Engineer: How does a nanobody grip a loop that mixes acidic and basic side chains with nonpolar prolines? That is the problem posed by this site on a bacterial ArsR family transcriptional regulator.

The target sequence is: MDQVEVFKALSNKTRLMILQWLKEPELHFPPQDRDMKEVGVCVGQIHCKAQLTQSTISEYLSILQRSGLIESTRIGQWTYYKRNEAACLEFKQLIETSI

The starting nanobody is: EVQLVESGGGVVQPGGSLRLSCAASGFTRSDYAMYWYRQAAGIERELIASISSSGRSRYVDSVKGRFTISRDNSENTMYLQMNSLRAEDTGLYYCATGPRIGGLAKVVWGQGTLVTVSS

Analyst: It has to match charges while covering the nonpolar surface. The structures and outcomes here are predictions, with no measurements behind them. Numbering runs sequentially along each chain, not by an antibody scheme, and residues are the binder's unless marked as the target's.

Engineer: The first mutant has arginine 58 to proline and glycine 102 to arginine. In CDR2, Arg58 forms salt bridges with target Glu26 and Asp35 and rests against target Lys37. In CDR3, Gly102 grazes target Asp33, Cys42, Trp78 and Tyr80. Is this a worse binder than the start?

Analyst: Yes, it is predicted to bind far worse. No reliable pose emerges. Proline cannot pair with acids, a plausible cause, though the added bulk at 102 may contribute.

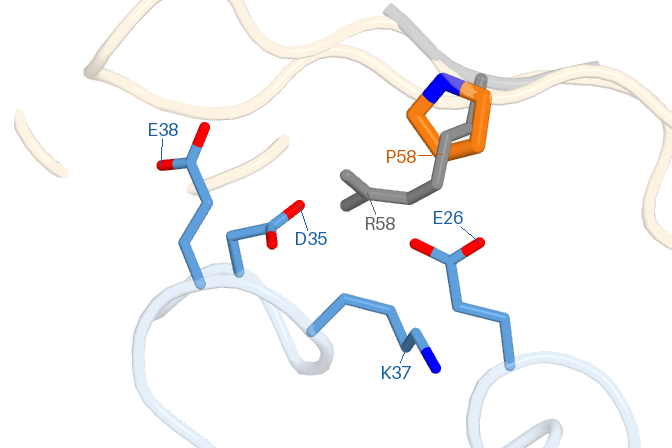
Arginine 58 to proline is overlaid on the earlier pose near target Glu26, Asp35, Lys37 and Glu38, with the old side chain gray, the new orange and target residues blue. In every panel, a dashed line is a polar contact in that particular model; the text goes by what most predictions agree on, which may be fewer bonds.

Engineer: Ser52 in CDR2 lies against target Asp35, and Gly102 has those light contacts. In which direction do serine 52 to arginine and glycine 102 to isoleucine push binding?

Analyst: Steeply downward, in the prediction. The complex cannot be placed with confidence. Both substitutions enlarge small residues at the interface, so crowding is possible.

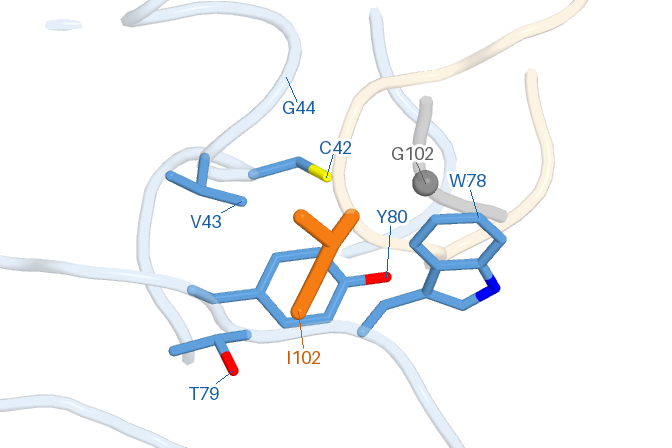
Glycine 102 to isoleucine is overlaid on the earlier pose near target Cys42, Trp78 and Tyr80.

Engineer: Tyr32 in CDR1 brushes target Asp33, and Val107 in CDR3 sits against target Pro31. After tyrosine 32 to glutamine and valine 107 to leucine, how well does it bind?

Analyst: Probably far less well, with no dependable modelled pose. Leucine stays nonpolar but may fit the proline poorly, and losing the aromatic ring could also matter.

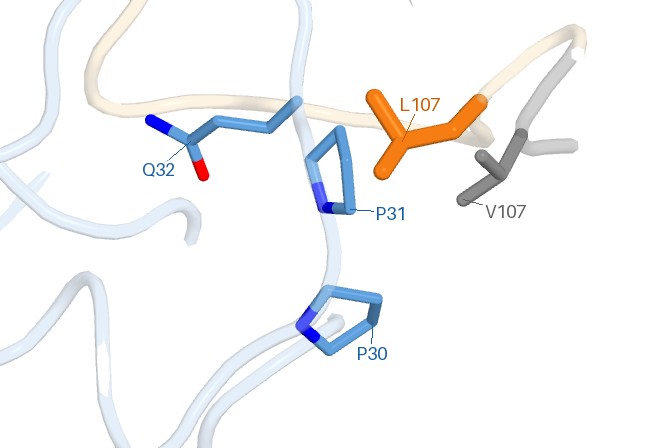
Valine 107 to leucine is overlaid on the earlier pose beside target Pro30, Pro31 and Gln32.

Engineer: Characterise the effect of serine 57 to threonine with valine 107 to proline. Ser57 in CDR2 has no lasting target contact, while Val107 meets target Pro31.

Analyst: Very unfavourable: predicted binding suffers. The new contacts are uncertain. Proline restricts the backbone and might reshape CDR3, but its effect is not isolated.

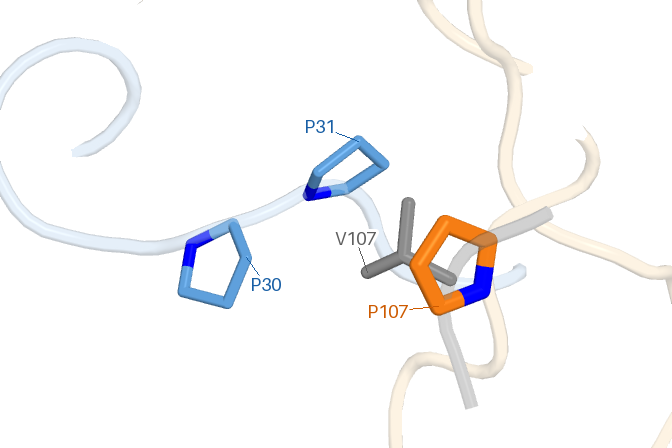
Valine 107 to proline is shown with target Pro30 and Pro31.

Engineer: Arg29 in CDR1 lies near the similarly charged target Arg34, and Ala105 in CDR3 makes no consistent contact. Do arginine 29 to isoleucine and alanine 105 to glutamine make a weaker binder?

Analyst: Not weaker; predicted to be far stronger, in fact. Ile29 has no persistent contact, while Gln105 settles against target Gln32. The pose shifts, and Asp31 loses its salt bridge to target Arg34. Relieved repulsion, new packing or both probably outweigh that loss. Both substitutions carry forward in the running best.

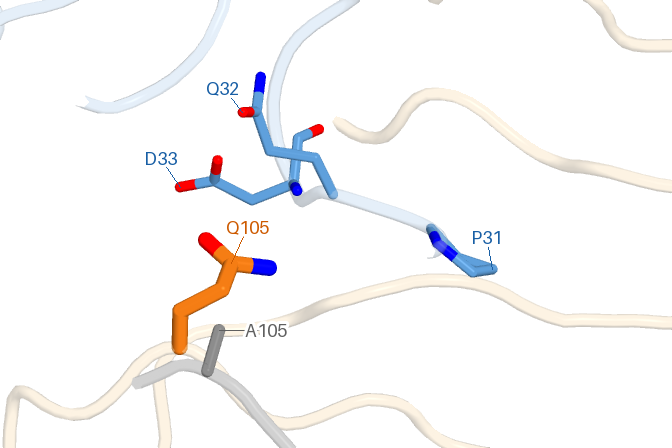
Alanine 105 to glutamine is shown with target Pro31, Gln32 and Asp33.

Engineer: Next come arginine 58 to threonine and threonine 97 to serine. Arg58 still bridges target Glu26 and Asp35, and Thr97 in CDR3 skims target Pro31. Is this worse than the running best?

Analyst: Yes, computed binding is far worse. No convincing arrangement is found. Threonine at 58 is short and neutral, so it presumably cannot hold those acids.

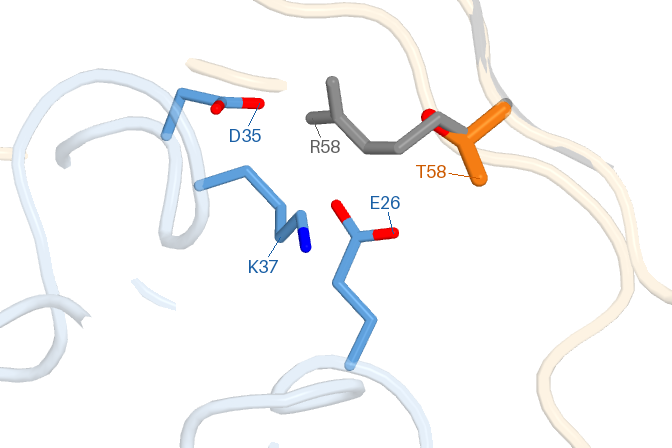
Arginine 58 to threonine is overlaid on the earlier pose near target Glu26, Asp35 and Lys37.

Engineer: With Arg58 on those acids and Gln105 against target Gln32, which way do arginine 58 to histidine and glutamine 105 to serine push binding?

Analyst: Downward, by prediction. In a shifted pose, His58 leans on target Leu27, Ser50 gains a hydrogen bond to that leucine's backbone, and Ser105 has no regular partner. These contacts apparently fail to repay the lost salt bridges and glutamine packing.

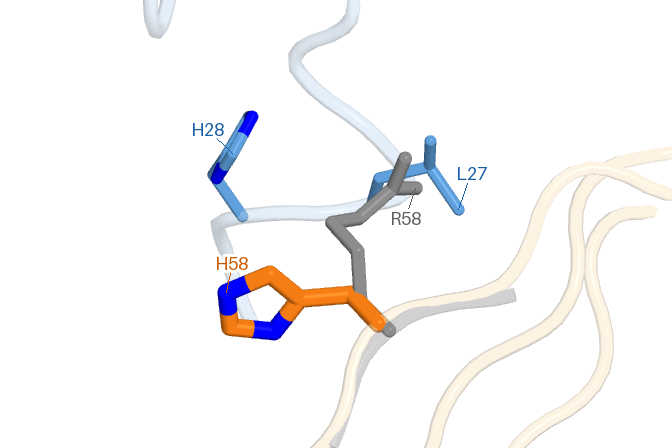
Arginine 58 to histidine is shown near target Leu27 and His28, with the old binder overlaid on the new pose.

Engineer: Tyr32 now rests on target Asp33. Arg100 in CDR3 forms a salt bridge with that aspartate and lies against target Trp78. After tyrosine 32 to asparagine and arginine 100 to tyrosine, how well does it bind?

Analyst: Less well than before, the prediction says. Tyr100 still contacts target Asp33 and Trp78 but makes no salt bridge, and Asn32 only grazes the aspartate. Lost charge pairing and thinner packing are both likely costs.

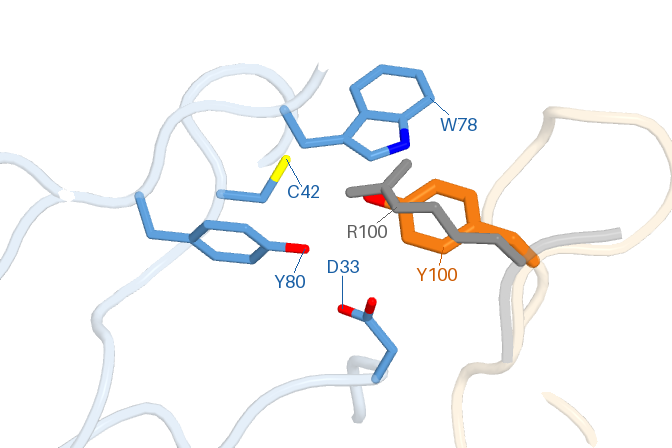
Arginine 100 to tyrosine is shown with target Asp33, Cys42, Trp78 and Tyr80.

Engineer: Characterise alanine 33 to tyrosine with valine 107 to alanine. Ala33 in CDR1 shares a backbone hydrogen bond with target Asp33 and touches target Asp35, while Val107 covers target Pro31.

Analyst: Strongly unfavourable for computed binding. The pose is unresolved. Tyrosine may crowd the close backbone pairing, while alanine would cover less of the proline.

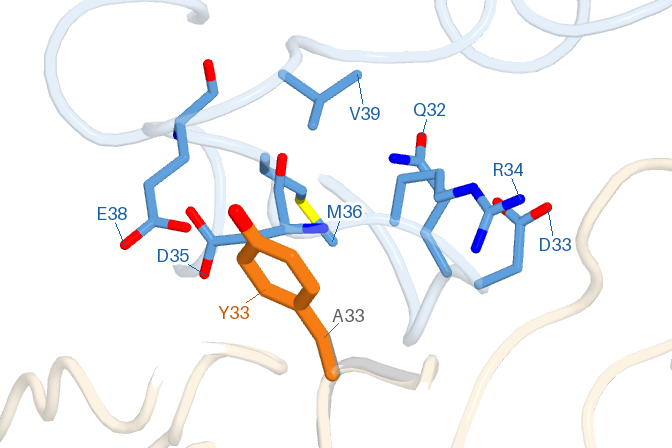
Alanine 33 to tyrosine is overlaid on the earlier pose near target Asp33, Arg34, Asp35 and Met36.

Engineer: In CDR1, Asp31 lightly touches target Asp33 and Arg34, and Tyr35 nestles among target Glu26, Pro31 and Met36. Do aspartate 31 to serine and tyrosine 35 to tryptophan weaken the binder?

Analyst: Yes, it is expected to be much weaker. No trustworthy complex results. Tryptophan may be too large for that niche, although the serine could share the blame.

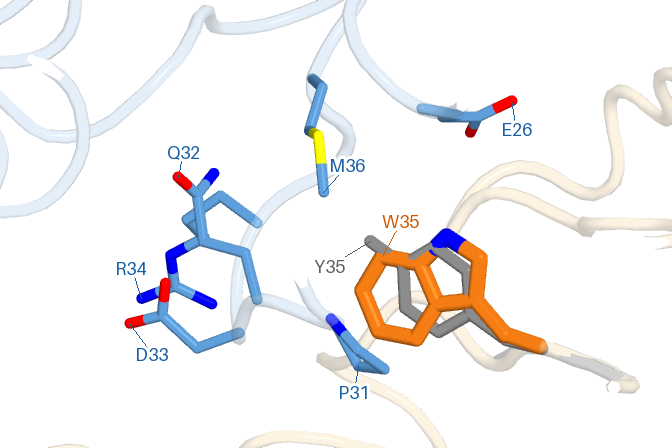
Tyrosine 35 to tryptophan is overlaid on the earlier pose near target Glu26, Pro31 and Met36.

Engineer: Gln105 and Val107 lie against target Gln32 and Pro31, respectively. Is the mutant with glutamine 105 to serine and valine 107 to glycine worse than the running best?

Analyst: Yes, far worse in the prediction. Its placement is uncertain. Trimming both side chains probably strips away CDR3 surface that meets the target loop.

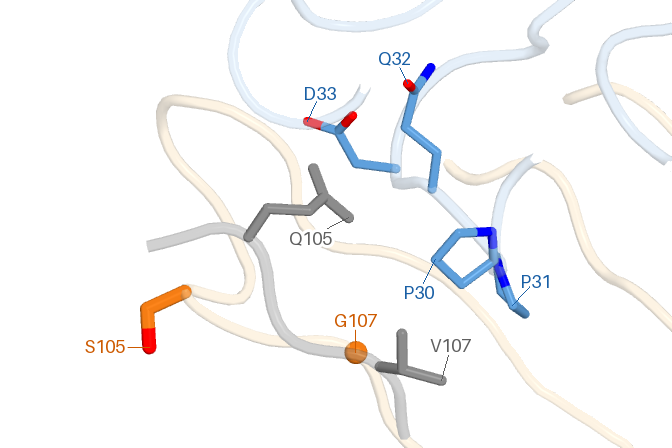
Valine 107 to glycine and glutamine 105 to serine are overlaid on the earlier pose near target Pro30, Pro31, Gln32 and Asp33.

Engineer: Ser54 in CDR2 hydrogen-bonds to target Glu38, and Val107 rests on target Pro31. Where do serine 54 to tyrosine and valine 107 to glutamate push binding?

Analyst: Sharply downward, as computed. There is no credible pose to inspect. Tyrosine may disrupt the hydrogen bond, and glutamate would put a charge against a nonpolar ring.

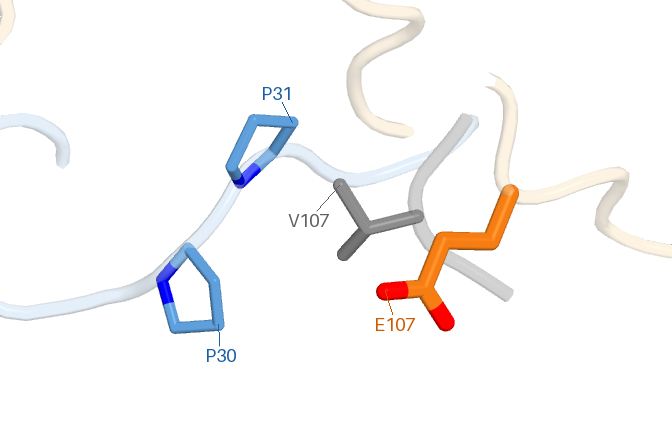
Valine 107 to glutamate is overlaid on the earlier pose beside target Pro30 and Pro31.

Engineer: Arg56 in CDR2 now only brushes target Glu38, and Pro99 in CDR3 skims target Asp33. After arginine 56 to glutamine and proline 99 to leucine, how well does it bind?

Analyst: Better than before, by prediction. Gln56 still brushes target Glu38, and Leu99 has no stable contact, so their own contacts explain little. Elsewhere, Gln105 gains a hydrogen bond to target Asp33, though Arg100 comes near the positive target Arg34. Removing proline may let CDR3 settle differently. Both substitutions join the running best.

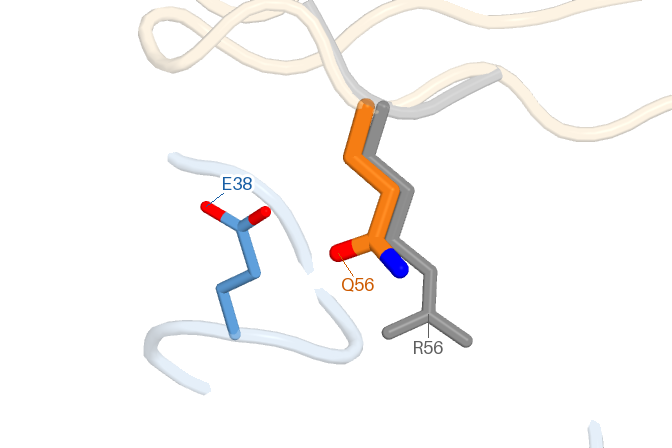
Arginine 56 to glutamine is shown with target Glu38.

Engineer: Characterise tyrosine 35 to phenylalanine with glycine 98 to isoleucine. Besides its packing, Tyr35 now hydrogen-bonds to the backbone of target Gln32. Gly98 in CDR3 grazes target Pro31, Gln32 and Asp33.

Analyst: Unfavourable: predicted binding suffers greatly. No pose is well supported. Phenylalanine lacks the hydroxyl for that bond, and isoleucine may crowd the target loop; either could be responsible.

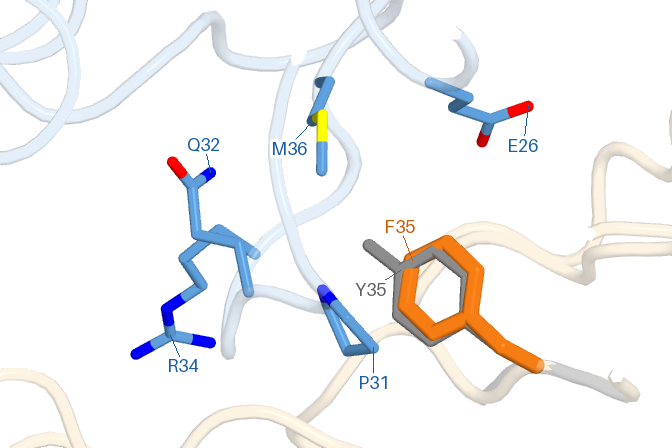
Tyrosine 35 to phenylalanine is overlaid on the earlier pose near target Glu26, Pro31, Gln32 and Met36.

Engineer: Arg58 pairs with target Glu26 and Asp35. Arg100 holds target Asp33 and Trp78 and hydrogen-bonds to the backbone of target Ile75. Do arginine 58 to tyrosine and arginine 100 to lysine make a weaker binder?

Analyst: Yes, a far weaker one is predicted. Its contacts cannot be assigned reliably. Tyrosine removes the charge at 58, while lysine keeps it at 100 but may not reproduce arginine's hydrogen bonding.

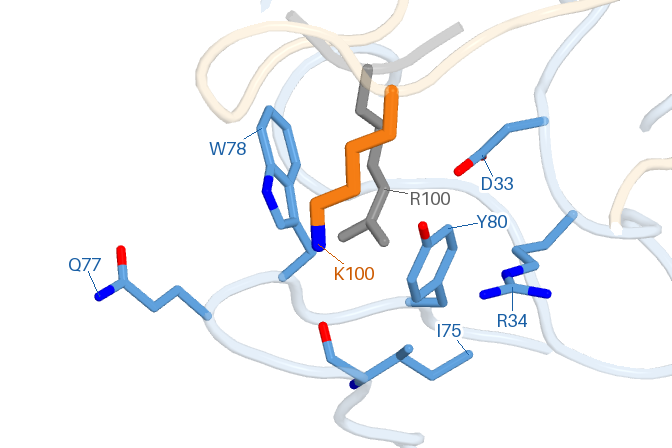
Arginine 100 to lysine is overlaid on the earlier pose near target Asp33, Arg34, Ile75 and Trp78.

Engineer: Take tyrosine 35 to threonine and alanine 96 to valine. Tyr35 contacts target Glu26, Pro31, Gln32 and Met36, and Ala96 in CDR3 touches the same proline. Is this worse than the running best?

Analyst: Yes, modelled binding is far worse. Val96 still meets target Pro31, but Thr35 makes no lasting contact, and Ser50 loses its hydrogen bond to target Glu26. Threonine is probably too short to fill the ring's place.

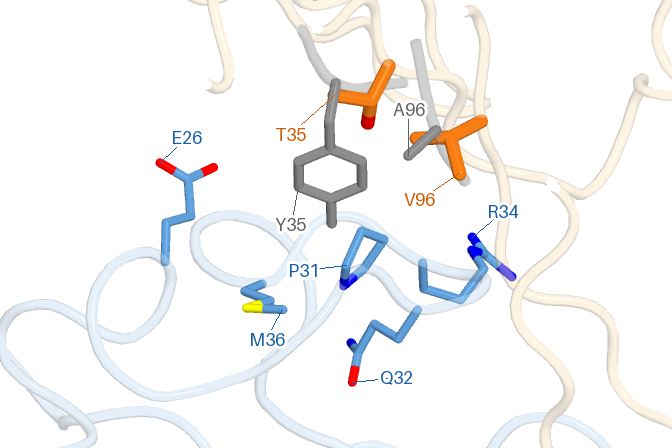
Tyrosine 35 to threonine and alanine 96 to valine are shown with target Glu26, Pro31, Gln32 and Met36.

Engineer: Which design ranks highest overall?

Analyst: The one combining arginine 29 to isoleucine, arginine 56 to glutamine, proline 99 to leucine and alanine 105 to glutamine. It is predicted to bind far better than the start, with a confidently modelled interface.

Its sequence is: EVQLVESGGGVVQPGGSLRLSCAASGFTISDYAMYWYRQAAGIERELIASISSSGQSRYVDSVKGRFTISRDNSENTMYLQMNSLRAEDTGLYYCATGLRIGGLQKVVWGQGTLVTVSS

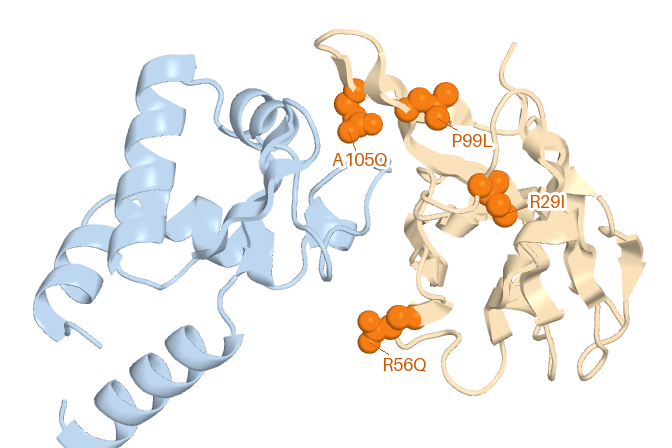
The whole final complex shows the target in pale blue, the binder in pale orange and the side chains that differ from the start as orange spheres.

Engineer: What does this target want from a binder?

Analyst: The substitutions come in pairs, so individual preferences are inferences. The predictions favour arginine where it meets acids: Arg58 at target Glu26 and Asp35, and Arg100 at target Asp33. They favour a neutral residue at 29, where arginine sits near target Arg34, together with Gln105 reaching target Gln32, Asp33 and Gln45.

They also favour a fitted, largely nonpolar cradle for target Pro31, built from Tyr35, Ala96, Val107 and the framework's Tyr37 and Trp109. Small residues complete the interface: Ala33 pairs backbones with target Asp33, Ser50 hydrogen-bonds to target Glu26, and Ser52 and Ser54 to target Glu38.

They argue against replacing Tyr35, Arg58, Arg100 or Val107, even with similar residues, and against adding bulk at 33, 52, 54, 98 or 102. The room for predicted improvement lies instead at loosely engaged positions: 29, 56, 99 and 105.